The target is Cys-tRNA(Pro)/Cys-tRNA(Cys) deacylase: MLRKHQVSFEEHPYPYEEHGGTSVSARELGVPEHAVVKTLVMQDEAARPMIVLMHGDCKVSTKNLARSIGCKSVEPCKPEVAQRHSGYLIGGTSPFSTRKAMPVYVEQSILDLPRIYINGGRRGFLVSLAPQVLIDLLKAKPVQCALQD

The starting antibody Fv, with heavy (HC) and light (LC) chains each numbered sequentially: VH: DVQLQESGPSLVKPSQTLSLTCSVTGDSITRSSWSWIRKFPGNRLEYMGYVDDRGGAKYNPSLKSRISITRDTSKNQYYLDLNSVTTEDTATYYCANLNRGYWGQGTLVTVSA VL: DIVLTQSPATLSVTPGNSVSLSCRASQSIGWNLHWYQQKSHESPRLLIKFADFLQSGIPSRFSGSGSGTDFTLSINSVETEDFGMYFCQQRSLGNTTFGGGTKLEIK

All structures and outcomes here come from prediction, so real binding may differ.

Problem: HC S32 in CDR-H1 grazes target P114, and HC R100 in CDR-H3 rests against target D112. What does HC S32V/R100Y do?

Solution: It is predicted to be very harmful, and no reliable pose emerges. Losing a positive charge beside D112 could matter, as could the branched valine.

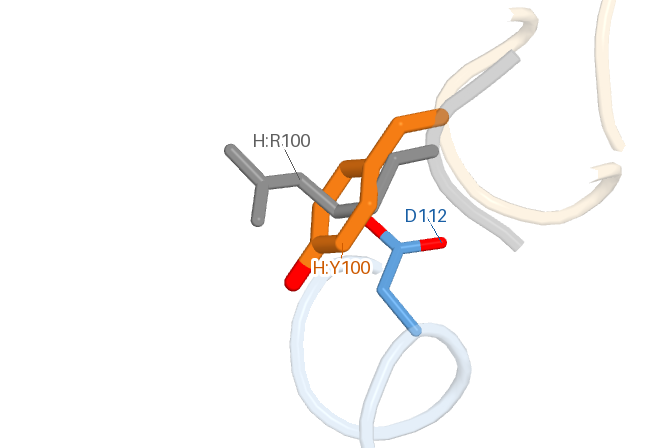
HC R100Y beside target D112, with the old side chain gray, the new one orange and the target's residues blue. Each close-up shows one of several predicted models, with close polar atoms joined by dashes; the text goes by what most predictions agree on, which may be fewer bonds.

Problem: HC R54 in CDR-H2 forms a salt bridge with target E10, hydrogen bonds to Y117 and lies against the like-charged R115. Framework residue LC K49 pairs with target D112. How does HC R54L/LC K49W fare?

Solution: It scores far below the parent, with no dependable placement on the target. Both changes remove a salt bridge, so either could be responsible.

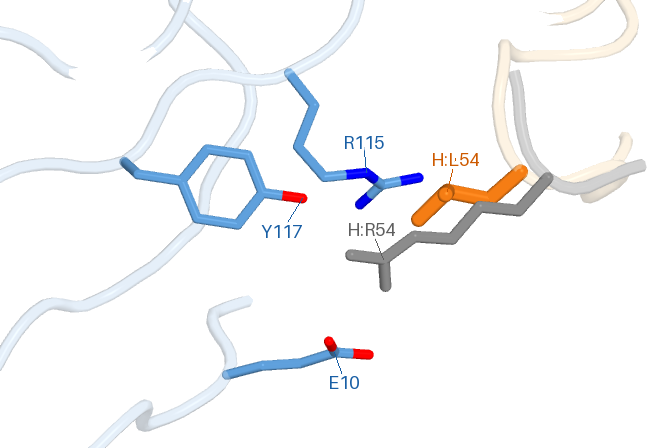
HC R54L near target E10, R115 and Y117, laid onto the parent's pose.

Problem: LC L93 in CDR-L3 leans on target Q132. What happens when it changes along with the lysine facing D112, in LC K49H/L93S?

Solution: The calculation strongly disfavors the pair and cannot settle on a complex. Mostly neutral histidine is probably a poor substitute for lysine beside an aspartate, and serine offers less packing surface than leucine.

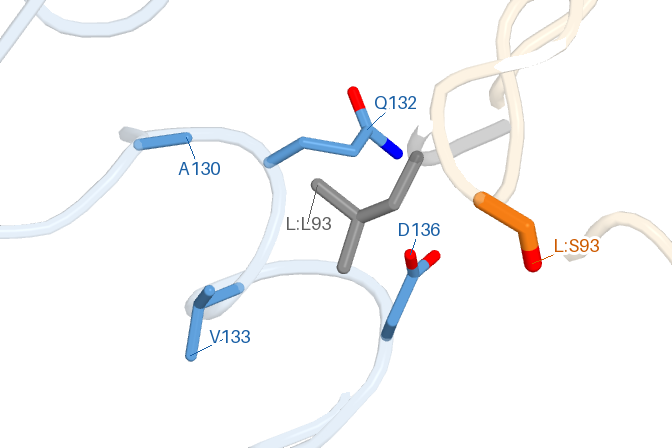
LC L93S near target A130, Q132, V133 and D136, laid onto the parent's pose.

Problem: HC N99 in CDR-H3 only brushes target L111, D112 and L113, while HC R54 sits among E10, R115 and Y117. What comes of HC R54L/N99Q?

Solution: The modelled interface improves, and this candidate becomes the parent. HC Q99 hydrogen bonds to the backbone of L111 and L113, HC L54 packs against R115, and LC N32 gains contact with target I135. Glutamine's extra methylene plausibly brings its amide within reach, while leucine removes a repulsion at the cost of the E10 salt bridge. Since R54L is tolerated here, LC K49W becomes the likelier culprit in their earlier pairing.

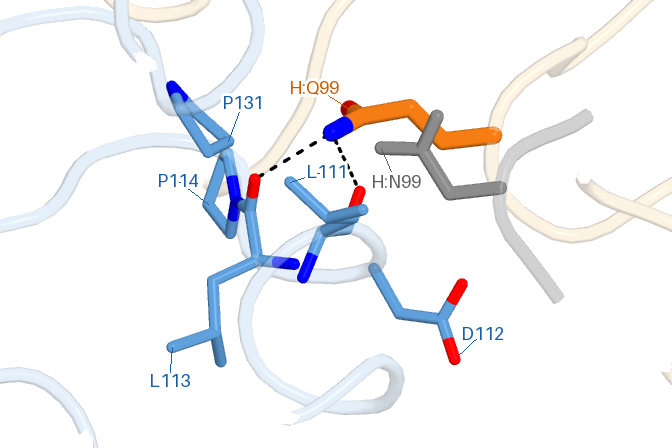
HC N99Q with target L111, D112, L113, P114 and P131.

Problem: HC R31 lightly touches target P114, and LC F50 in CDR-L2 sits against target L111, I135 and P142. What is the effect of HC R31S/LC F50T?

Solution: The changes are predicted to diminish binding. HC S31 still skims P114, but LC T50 keeps only P142. LC N32 loses I135, and LC F53 loses P142 and V143, although HC D52 picks up a salt bridge with R115. Threonine seems too small for this hydrophobic patch.

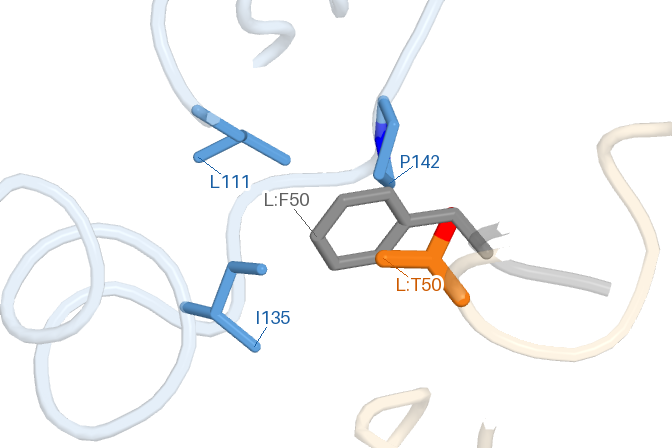
LC F50T with target L111, I135 and P142.

Problem: HC S32 lies at the edge of target P114, and HC Q99 bonds to the backbone of L111 and L113. Where does HC S32V/Q99I lead?

Solution: The modelled interface deteriorates sharply, leaving no trustworthy pose. Isoleucine's side chain cannot make those hydrogen bonds, though valine at HC 32 is also under suspicion.

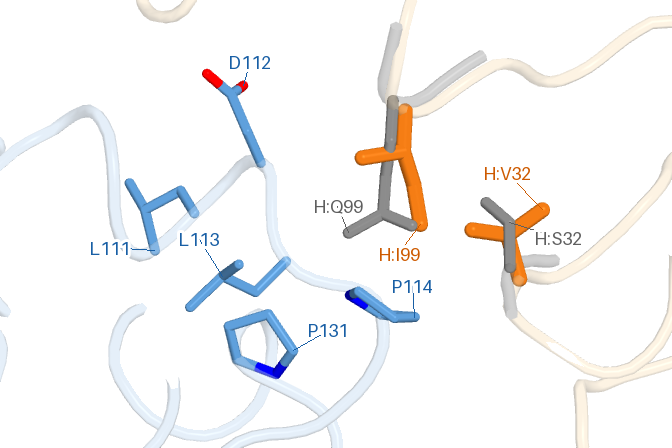
HC Q99I/S32V with target L111, D112, L113, P114 and P131.

Problem: HC D53 in CDR-H2 packs against target P114 and forms a salt bridge with R115, while HC S32 just reaches P114. How does HC S32R/D53N compare?

Solution: It scores far below the parent and has no convincing docked structure. Asparagine keeps aspartate's shape without its charge, and the added arginine may crowd the site or repel R115.

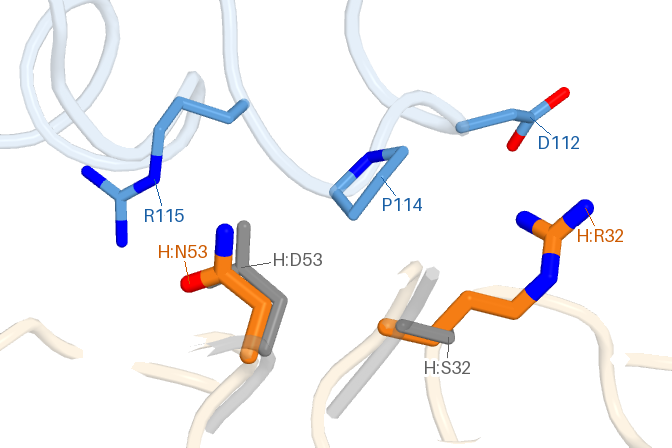
HC D53N/S32R near target D112, P114 and R115, laid onto the parent's pose.

Problem: LC I29 in CDR-L1 has no lasting contact with the target, and HC S32 has only its faint one with P114. What about HC S32G/LC I29L?

Solution: The calculation favors this candidate, which is now the parent. HC G32 still grazes P114, LC L29 makes no steady contact, and HC L54 eases away from R115. The contacts do not explain the gain, which may come from loop shape.

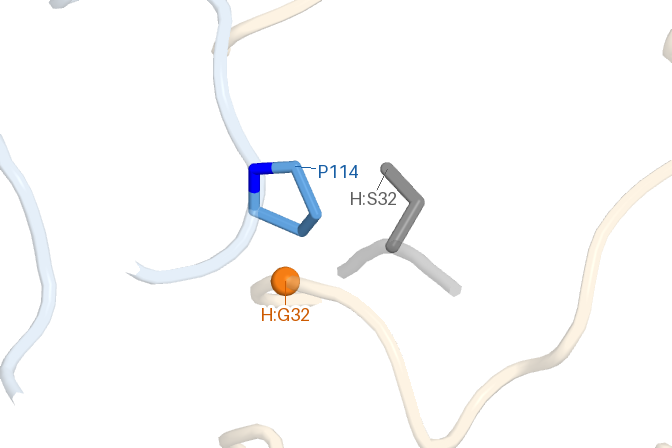
HC S32G beside target P114.

Problem: HC D53 pairs with target R115, and LC F50 covers L111, I135 and P142. What follows from HC D53R/LC F50I?

Solution: Predicted binding falls steeply, and the pose is uncertain. Arginine would put like charges together, while isoleucine lacks the ring's broad face.

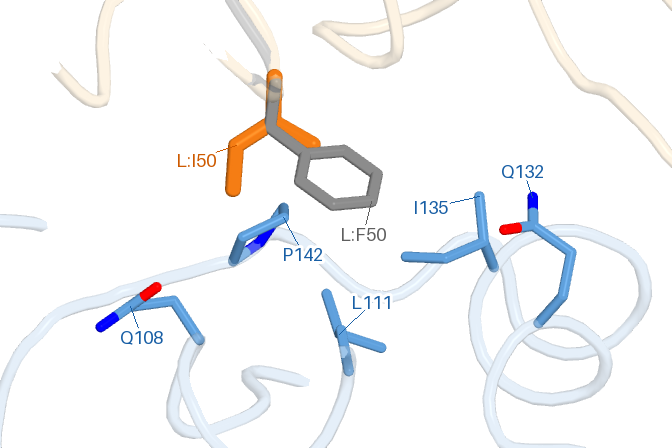
LC F50I near target Q108, L111, Q132, I135 and P142, laid onto the parent's pose.

Problem: HC G32 sits just beside target P114. With LC F50 again exchanged at the L111, I135 and P142 patch, how does HC G32V/LC F50I do?

Solution: This pair is also predicted to be very harmful, with no well-defined complex. The HC D53 charge is retained, so the trouble may be bulk at HC 32, the missing ring, or both.

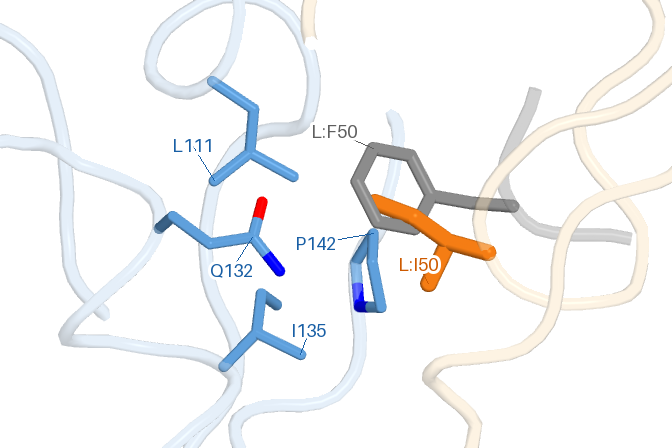
LC F50I with target L111, Q132, I135 and P142.

Problem: LC L93 now packs against target Q132, V133 and D136, and its backbone hydrogen bonds to D136. LC F50 lies on its hydrophobic patch. What does LC F50A/L93K bring?

Solution: It is heavily disfavored by the calculation, which finds no credible pose. Lysine might in principle pair with D136, but alanine would leave the patch largely bare, and lysine may pack less well than leucine.

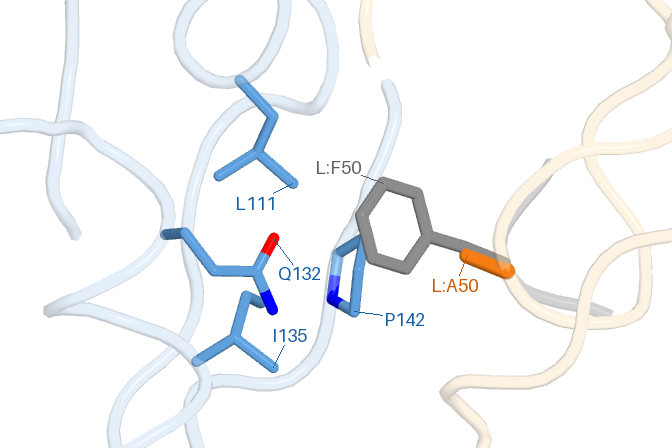
LC F50A near target L111, Q132, I135 and P142, laid onto the parent's pose.

Problem: HC L54 skims target S8, E10 and R115, next to the salt bridge between HC D53 and R115. How does HC D53G/L54H turn out?

Solution: The modelled interface deteriorates badly and no firm pose remains. The lost charge pair is the likelier cause, though histidine's part is unknown.

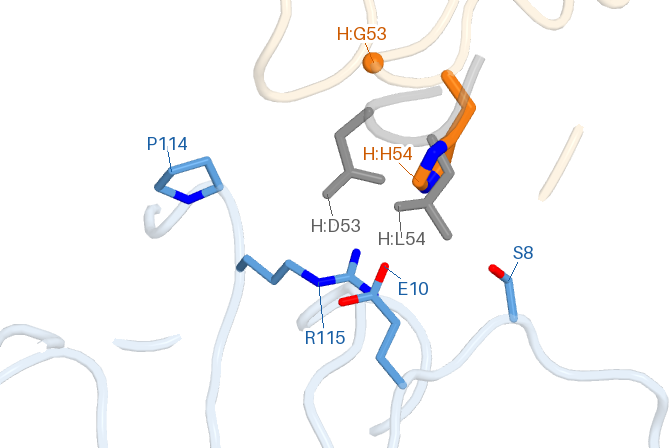
HC L54H/D53G with target S8, E10, P114 and R115.

Problem: LC S92 in CDR-L3 makes glancing contact with target Q132 and D136, and HC D53 holds R115. What results from HC D53Q/LC S92K?

Solution: The candidate scores far below the parent, without a reliable placement. Every replacement tried at HC 53 shares this fate, which suggests that its negative charge matters, although each came with another change.

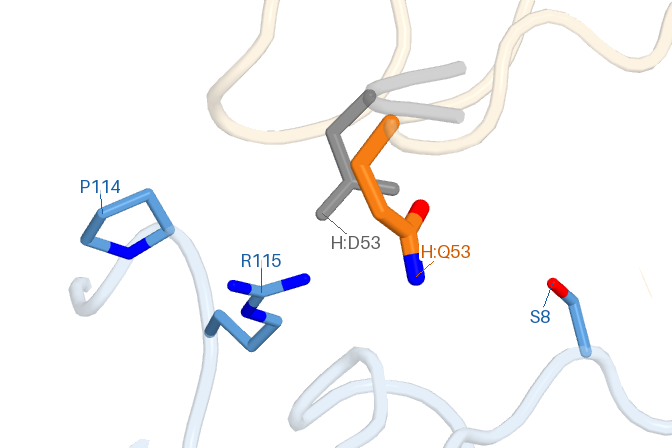
HC D53Q with target S8, P114 and R115.

Problem: Neither LC G30 in CDR-L1 nor LC G94 in CDR-L3 touches the target consistently. What does LC G30Y/G94L do?

Solution: It is predicted to boost binding and replaces the parent. LC Y30 packs against target K139 and LC W31 gains A140, while LC L93 loses its packing on D136. LC L94 makes no steady contact. The tyrosine ring probably extends the interface along lysine's hydrocarbon stem, though the leucine may help indirectly.

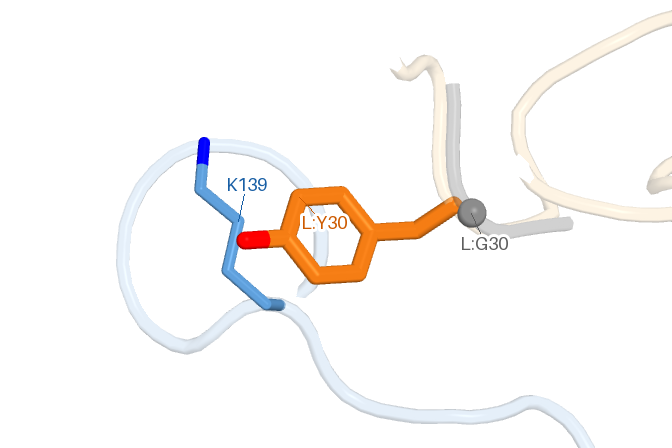
LC G30Y beside target K139.

The best design carries HC S32G/R54L/N99Q and LC I29L/G30Y/G94L. It scores far above the start and has a confidently predicted interface: VH: DVQLQESGPSLVKPSQTLSLTCSVTGDSITRGSWSWIRKFPGNRLEYMGYVDDLGGAKYNPSLKSRISITRDTSKNQYYLDLNSVTTEDTATYYCANLQRGYWGQGTLVTVSA VL: DIVLTQSPATLSVTPGNSVSLSCRASQSLYWNLHWYQQKSHESPRLLIKFADFLQSGIPSRFSGSGSGTDFTLSINSVETEDFGMYFCQQRSLLNTTFGGGTKLEIK

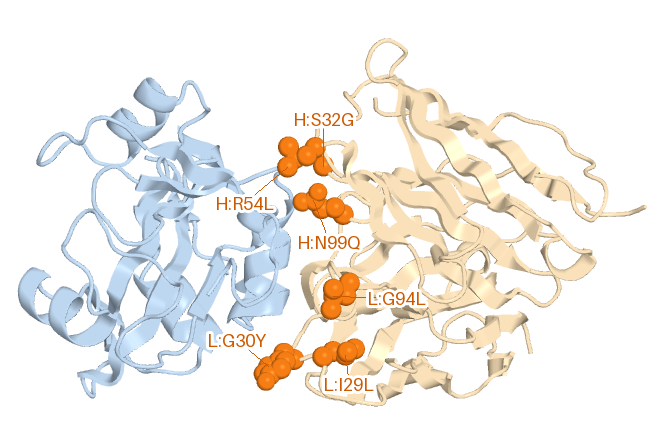
The whole final complex, with the target pale blue, the binder pale orange and side chains that differ from the start as orange spheres.

Because the changes came in pairs, each position's role is an inference. The predictions favor complementary charges, with aspartate at HC 53 facing target R115, and lysine at LC 49 and arginine at HC 100 beside D112. They favor glutamine at HC 99 to reach the backbone of L111 and L113, glycine at HC 32 near P114, and leucine at HC 54 beside R115.

On the light chain, the predictions favor aromatic rings: F50 on target L111, I135 and P142, F53 on Q108, P142 and V143, and Y30 and W31 along K139 to K141. LC R91 hydrogen bonds to Q132, and LC L93 supplies hydrophobic packing on Q132 and V133. The changes to avoid are those that remove the charges at HC 53 or LC 49, shrink the LC 50 ring, strip the amide from HC 99 or add bulk at HC 32.